# Fitting a minibinder to HPr, edit by edit

An arginine stands out on one helix of our target, an HPr family phosphocarrier protein from Eubacteriales. It offers a binder a positive charge, hydrogen bond donors and a long stem to lean against. Nearby lies a greasy patch made of a methionine and two leucines.

The target sequence: MIVKPITFPNHQPLNRTLAAQVVQTASRFDARVMIRRHQKVVNAKSMLGLLSLDADEQNEMFLVCDGADEEAASAAVLPFFEA

The starting binder, 63 residues long: SSAEAIRAEIEEKRERYGPGSPEIRRQFREFARRFDEAENESDEPFMAVVREFLEFLERAMNQ

Predicted complex (target, then binder):
């Protein structure tokens, strides 16, 4: 299991275009790809999940990848959130 | 493509909820229509539909 702290790019929640790119990228991997924020866990392979994350929760978010290809999944998805 | 992904997720959630009441089925169809209409809108009207749909799901699945 890989756990990395993340933030929204430009302190703004994902728009539709960026969310779709994250979903497309995360969906290429078998690992479970999630974003954890407090008690909320969303599936990064879900558009509605990603779009449910609003701007007032930009602190203490984590990318969580768990599965056989978890390292590759983390490396591919992480850049969406580090910029 | 993002509209297609959201429509697929709406349909998947409708199937998991089951046939439900006629009112619940109408609500699912109405939200699908609202997402289609909002696809060409700016982000704020679109996100308003997302938030309302998520509230509806929470109520419907906990009721």
């Amino acid at each position: 299991m890989i756990v990395k702290p993340i933030t929204f790019p430009n302190h703004q929640p994902l728009n539709r275009t960026l969310a779709a790119q994250v979903v497309q990228t995360a969906s290429r991997f078998d690992a479970r790809v999630m974003i954890r924020r407090h008690q909320k866990v969303v599936n990064a392979k879900s558009m509605l999940g990603l779009l449910s994350l609003d701007a007032d929760e930009q602190n203490e978010m984590f990318l969580v990848c768990d599965g056989a290809d978890e390292e590759a999944a983390s490396a591919a998805v992480l850049p969406f959130f580090e910029a | 493509s993002s509209a297609e992904a959201i429509r697929a997720e709406i349909e998947e959630k409708r199937e998991r909820y089951g046939p439900g009441s006629p009112e619940i089925r109408r609500q699912f169809r109405e939200f699908a229509r609202r997402f289609d209409e909002a696809e060409n809108e700016s982000d704020e009207p679109f996100m308003a539909v997302v938030r309302e749909f998520l509230e509806f799901l929470e109520r419907a699945m906990n009721q």

Every structure and outcome here is a computed prediction, untested at the bench.

At the start, the binder surrounds the arginine, R16, with residues from helix 2, helix 3 and the loop between them. Helices 1 and 3 cover the target's greasy M47, L48 and L51. Each candidate is made from the baseline, the best design so far, and compared with it.

## 1. F35Y+S42G+F46M

Binder F46 rests against target R16, while F35 grazes target L48 and S42 grazes R16. For binding to the target, this trio is predicted to be strongly detrimental.

No reliable binding pose emerges. Losing the ring beside R16 or loosening the loop with glycine could be responsible, but the edits cannot be separated.

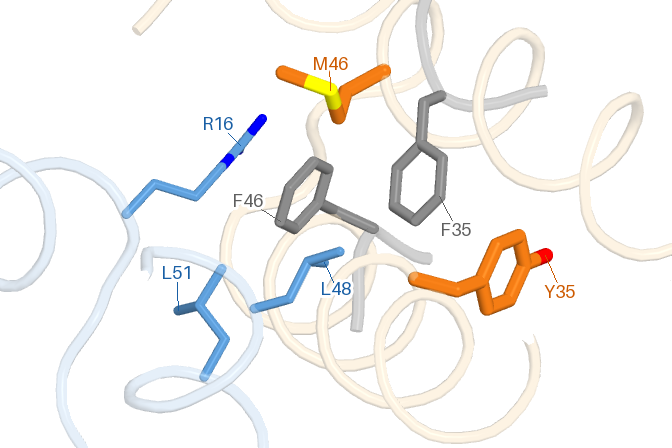
F46M and F35Y overlaid on the earlier pose, with old side chains gray, new ones orange and target R16, L48 and L51 blue. Only one of the repeated predictions is pictured each time, with dashes for its possible hydrogen bonds; a bond that most other predictions lack is treated as absent in the text.

## 2. S2P

Binder S2, at the start of helix 1, just brushes target M47. The prediction for proline here is essentially no change from the baseline.

P2 meets target R16 and A20, and the binder's S42 backbone gains a hydrogen bond to R16. These extra contacts bring no clear benefit, so the edit is set aside.

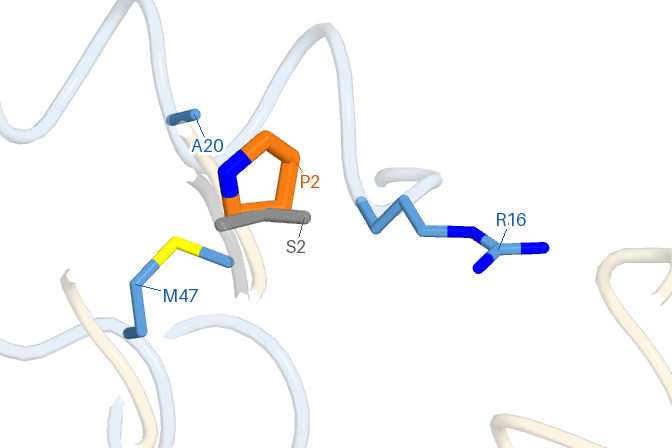
S2P beside target R16, A20 and M47.

## 3. E9P+F46L+M47L

Binder E9, in helix 1, hydrogen bonds to target S46 and the backbone of target M47 and L48. In helix 3, F46 touches target R16, and the binder's own M47 touches target L51. With these edits, the binder is expected to bind far less tightly.

Its placement becomes uncertain. Proline cannot make glutamate's hydrogen bonds and tends to disrupt a helix from within, making it a suspect, though either leucine could contribute.

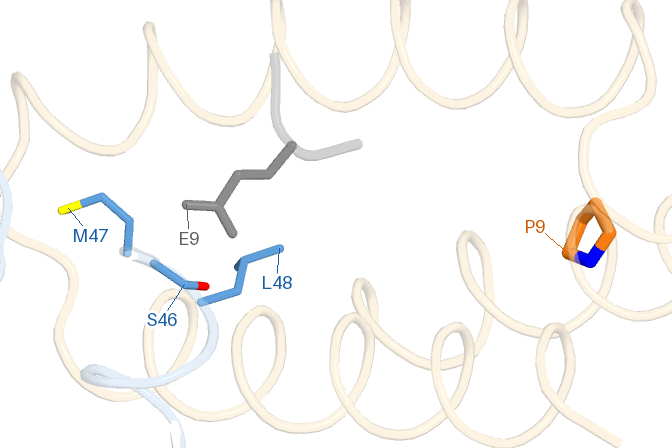
E9P overlaid on the earlier pose, near target S46, M47 and L48.

## 4. I6A

Binder I6, in helix 1, nestles against target M47 and L48. For predicted binding, trimming it to alanine is severely detrimental.

This edit alone leaves the binder without a dependable pose. A methyl group is probably too small to cover the hydrophobic patch.

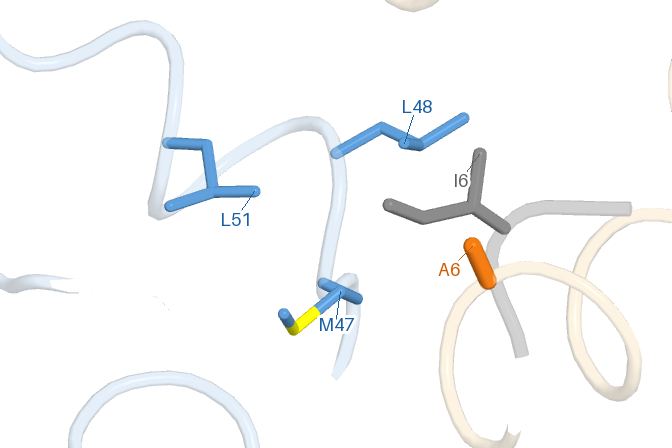
I6A beside target M47, L48 and L51.

## 5. N40D+F46H+F53D

Binder N40 sits in the loop without a lasting target contact, while F46 and F53 lie against target R16 and L48, respectively. The computed result is a large regression from the baseline.

Again, no convincing complex forms. Putting aspartate's charge against a leucine is plausibly costly, although the other edits may share the blame.

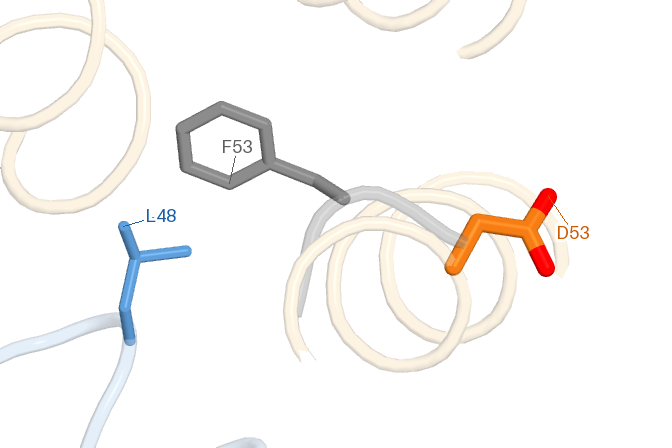
F53D overlaid on the earlier pose, next to target L48.

## 6. S2P+E11R+E41Q

Binder S2 skims target M47, E11 in helix 1 has no regular target partner, and loop residue E41 hydrogen bonds to target R16 through its backbone. With these edits, the binder is expected to bind more tightly, and all three enter the baseline.

P2 again meets target R16 and A20, and the S42 backbone bond reappears. Q41 keeps its backbone bond, and R11 stays off the target. Since S2P alone was neutral, the charge changes probably matter, alone or with proline, but the contacts do not show how.

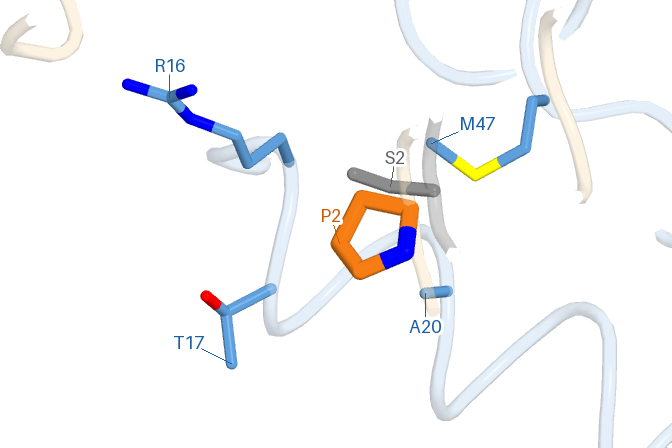
S2P among target R16, T17, A20 and M47.

## 7. A5L

Binder A5, in helix 1, touches only target M47. For binding to the target, leucine here is predicted to be beneficial, and it is carried forward.

L5 keeps that contact and reaches target A20 and V23. Bridging two target helices with a larger nonpolar side chain seems to outweigh the loss of binder E9's hydrogen bond to the L48 backbone.

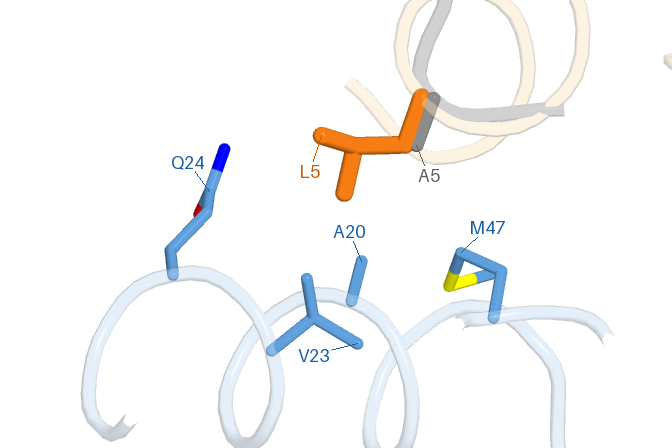
A5L with target A20, V23, Q24 and M47.

## 8. I6V+L54V+L57I

Binder I6 contacts target M47. On helix 3, L54 meets target S52, and L57 only grazes target L48. The modelled outcome is a steep regression from the baseline.

Both valines keep their partners, while I57 has no steady one. The shorter side chains may fill the interface less snugly, though the contacts alone hardly explain so large a drop.

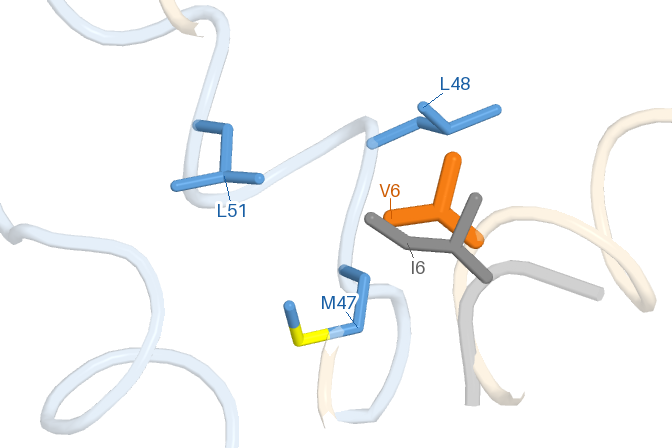
I6V facing target M47, L48 and L51.

## 9. D43E

Binder D43, at the start of helix 3, forms a salt bridge with target R16. With glutamate, the binder is expected to bind more tightly, giving a new baseline.

E43 retains the bridge, hydrogen bonds to the R16 backbone and lies against target N15. Binder E9 also recovers its bond to the L48 backbone. One extra methylene apparently lets the same charge reach more partners.

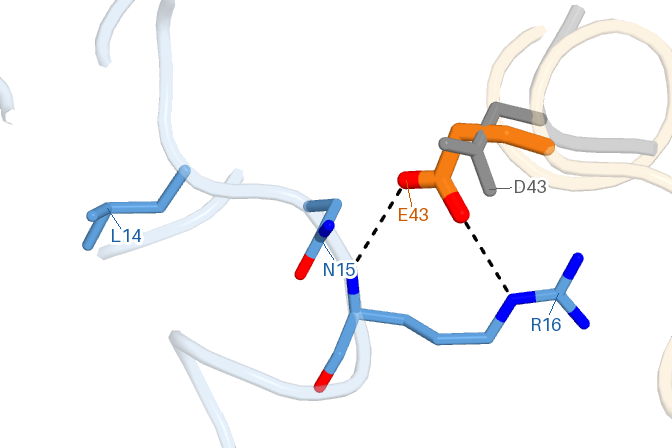
D43E alongside target L14, N15 and R16.

## 10. I6A+E12R+E30D

Binder I6 leans on target M47, while E12 in helix 1 and E30 in helix 2 make no consistent target contact. For predicted binding, the combination is highly detrimental.

A6 scarcely reaches target L48, and R12 and D30 remain unengaged. Around target R16, binder A38 gains a backbone hydrogen bond as E39 and S42 lose theirs. Candidate 4 points to I6A as the likely cause.

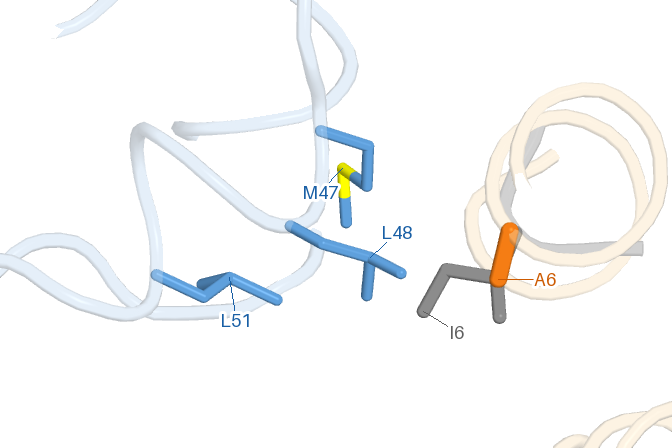
I6A near target M47, L48 and L51.

## 11. I6A

Here the only edit shortens binder I6, which sits against target M47. The prediction is a major regression from the baseline.

A6 makes only glancing contact with target L48, binder P2 picks up target M47, and the backbone bonds around R16 rearrange as in candidate 10. Even the improved interface appears to need isoleucine's bulk to seat properly.

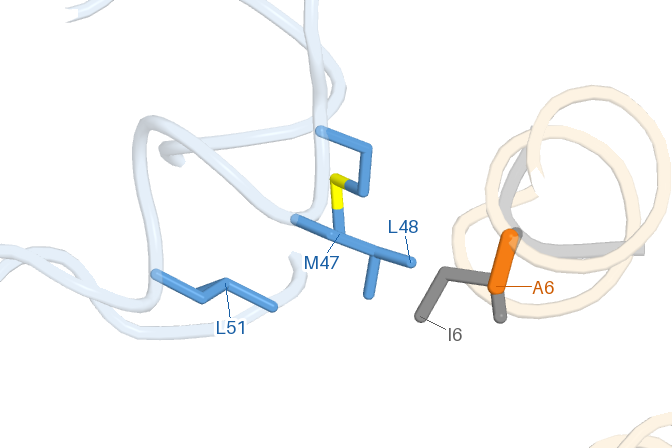
The single edit I6A, with target M47, L48 and L51.

## 12. L54A

In the current baseline, binder L54 spans target L48 and S52. With alanine, the binder is expected to bind much less tightly.

Both contacts vanish, and a new one between binder L5 and target Q24 does not compensate. Helix 3, like helix 1, seems to depend on a large hydrophobic anchor.

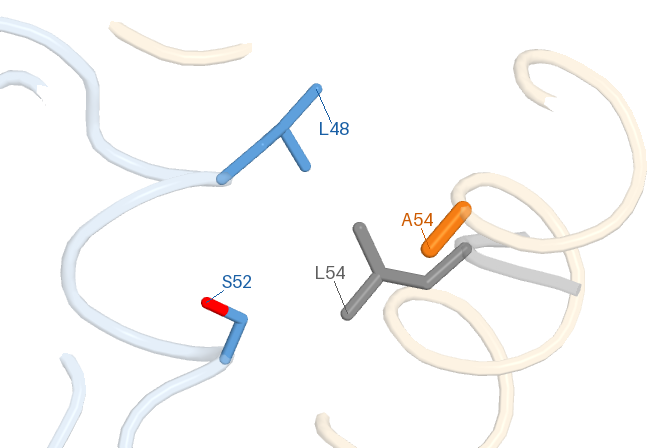
L54A opposite target L48 and S52.

## 13. E39D

Binder E39, at the end of helix 2, hydrogen bonds to target R16 through its backbone. For predicted binding, aspartate is roughly neutral, so E39 stays.

D39 keeps that bond and adds a salt bridge to R16. However, binder P2 leaves target A20 and E9 loses its bond to the L48 backbone, so gains and losses may cancel.

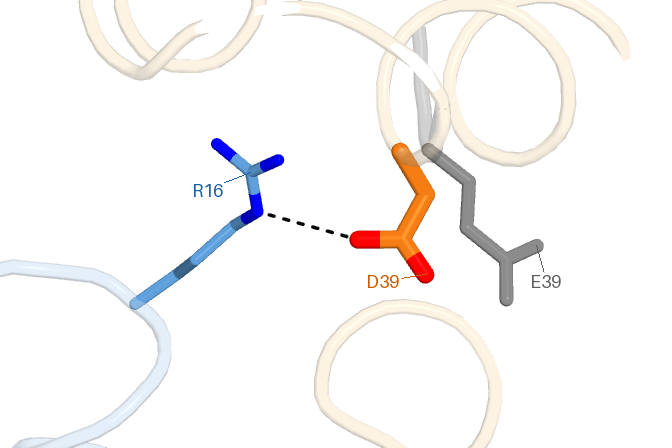
E39D next to target R16.

## 14. E9D+Q41K+E43D

Binder E9 grips target S46, M47 and L48, Q41 offers its backbone to target R16, and E43 engages target N15 and R16. The computed result is a regression from the baseline.

D9 keeps the hydrogen bonds but no longer presses against target M47, and K41 keeps the backbone bond. D43 retains only the salt bridge. Undoing candidate 9 probably contributes, and lysine's positive charge near R16 may too.

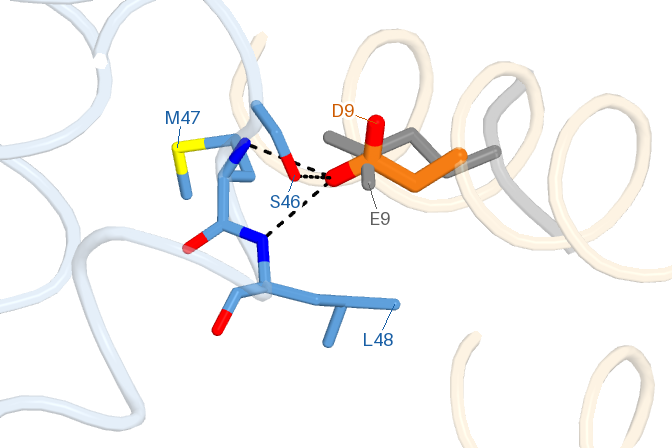
E9D beside target S46, M47 and L48.

## 15. L57F

Binder L57 lies at the edge of the interface, just within reach of target L48. With phenylalanine, the binder is expected to bind about as tightly, and the baseline stands.

F57 finds no stable target contact. Binder I6 and K13 gain contact with target L48, while P2 loses target A20 and L5 loses target V23, which looks like an even trade.

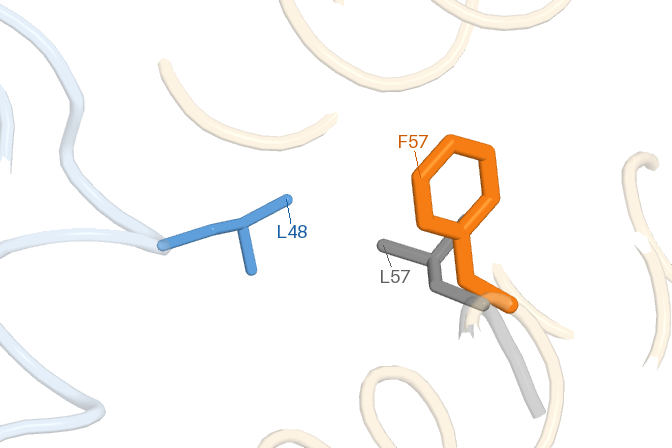
L57F near target L48.

## 16. L5S+V50I+L54T

Binder L5 covers target A20, V23 and M47. On helix 3, V50 meets target L51, and L54 meets target L48 and S52. For binding to the target, these edits are predicted to be strongly detrimental.

S5 merely brushes target M47, T54 keeps only S52, and I50 still touches L51. Target R16 also loses binder P2 and S42. Swapping two leucines for small polar residues is the likely problem, consistent with candidates 7 and 12.

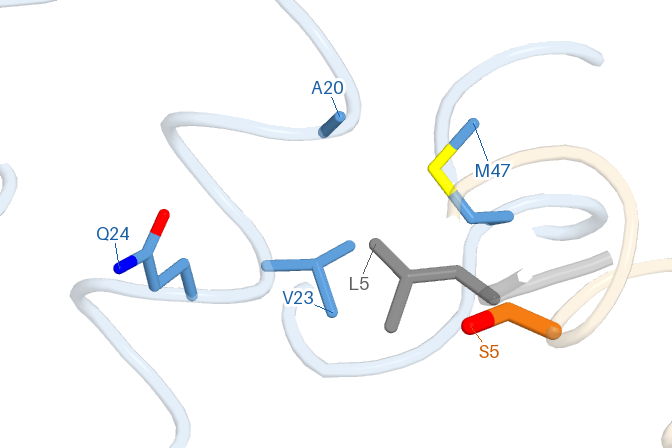
L5S with target A20, V23, Q24 and M47.

## 17. E30D+D36A+L57F

Binder E30 and D36, both in helix 2, have no persistent target contacts, and L57 skims target L48. The prediction is an improvement on the baseline, and all three edits are kept.

None of the new side chains steadily touches the target. Binder I6 regains target L48, while P2 loses target A20, L5 loses target V23 and E39 loses its backbone bond to R16. These shifts do not explain the gain. Alanine might stabilize helix 2, but D36A is never tested alone.

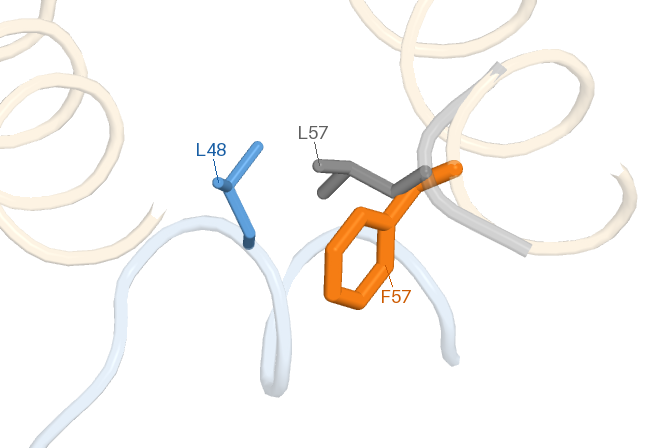
L57F from this combination, with target L48.

## What this target wants

Candidate 17 is the best design overall, predicted to bind far better than the start. It carries S2P+A5L+E11R+E30D+D36A+E41Q+D43E+L57F.

Its sequence: SPAELIRAEIREKRERYGPGSPEIRRQFRDFARRFAEAENQSEEPFMAVVREFLEFFERAMNQ

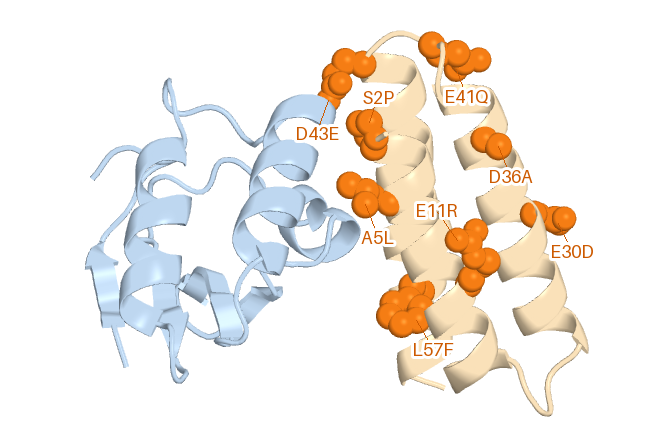
The final complex, with the target pale blue, the binder pale orange and side chains that differ from the start as orange spheres.

The predictions favor substantial hydrophobic side chains over the target's greasy patch and its rim. Single edits give the clearest support to binder I6 on target M47 and L48, L54 by target S52, and L5 reaching toward target A20. Binder M47 and V50 cover target L51, and F53 covers L48, though their individual worth is untested.

For the polar contacts, the predictions favor glutamate at binder position 43, long enough to engage both the charge and the backbone of target R16. Binder P2, F46 and the Q41 backbone complete that arginine's surroundings. Another glutamate, binder E9, hydrogen bonds to target S46 and the adjoining backbone.

Above all, the predictions argue against shrinking binder positions 6 and 54. Small polar residues at 5 or 53, proline at 9 and replacements for F46 also look risky, although each appears only alongside other edits.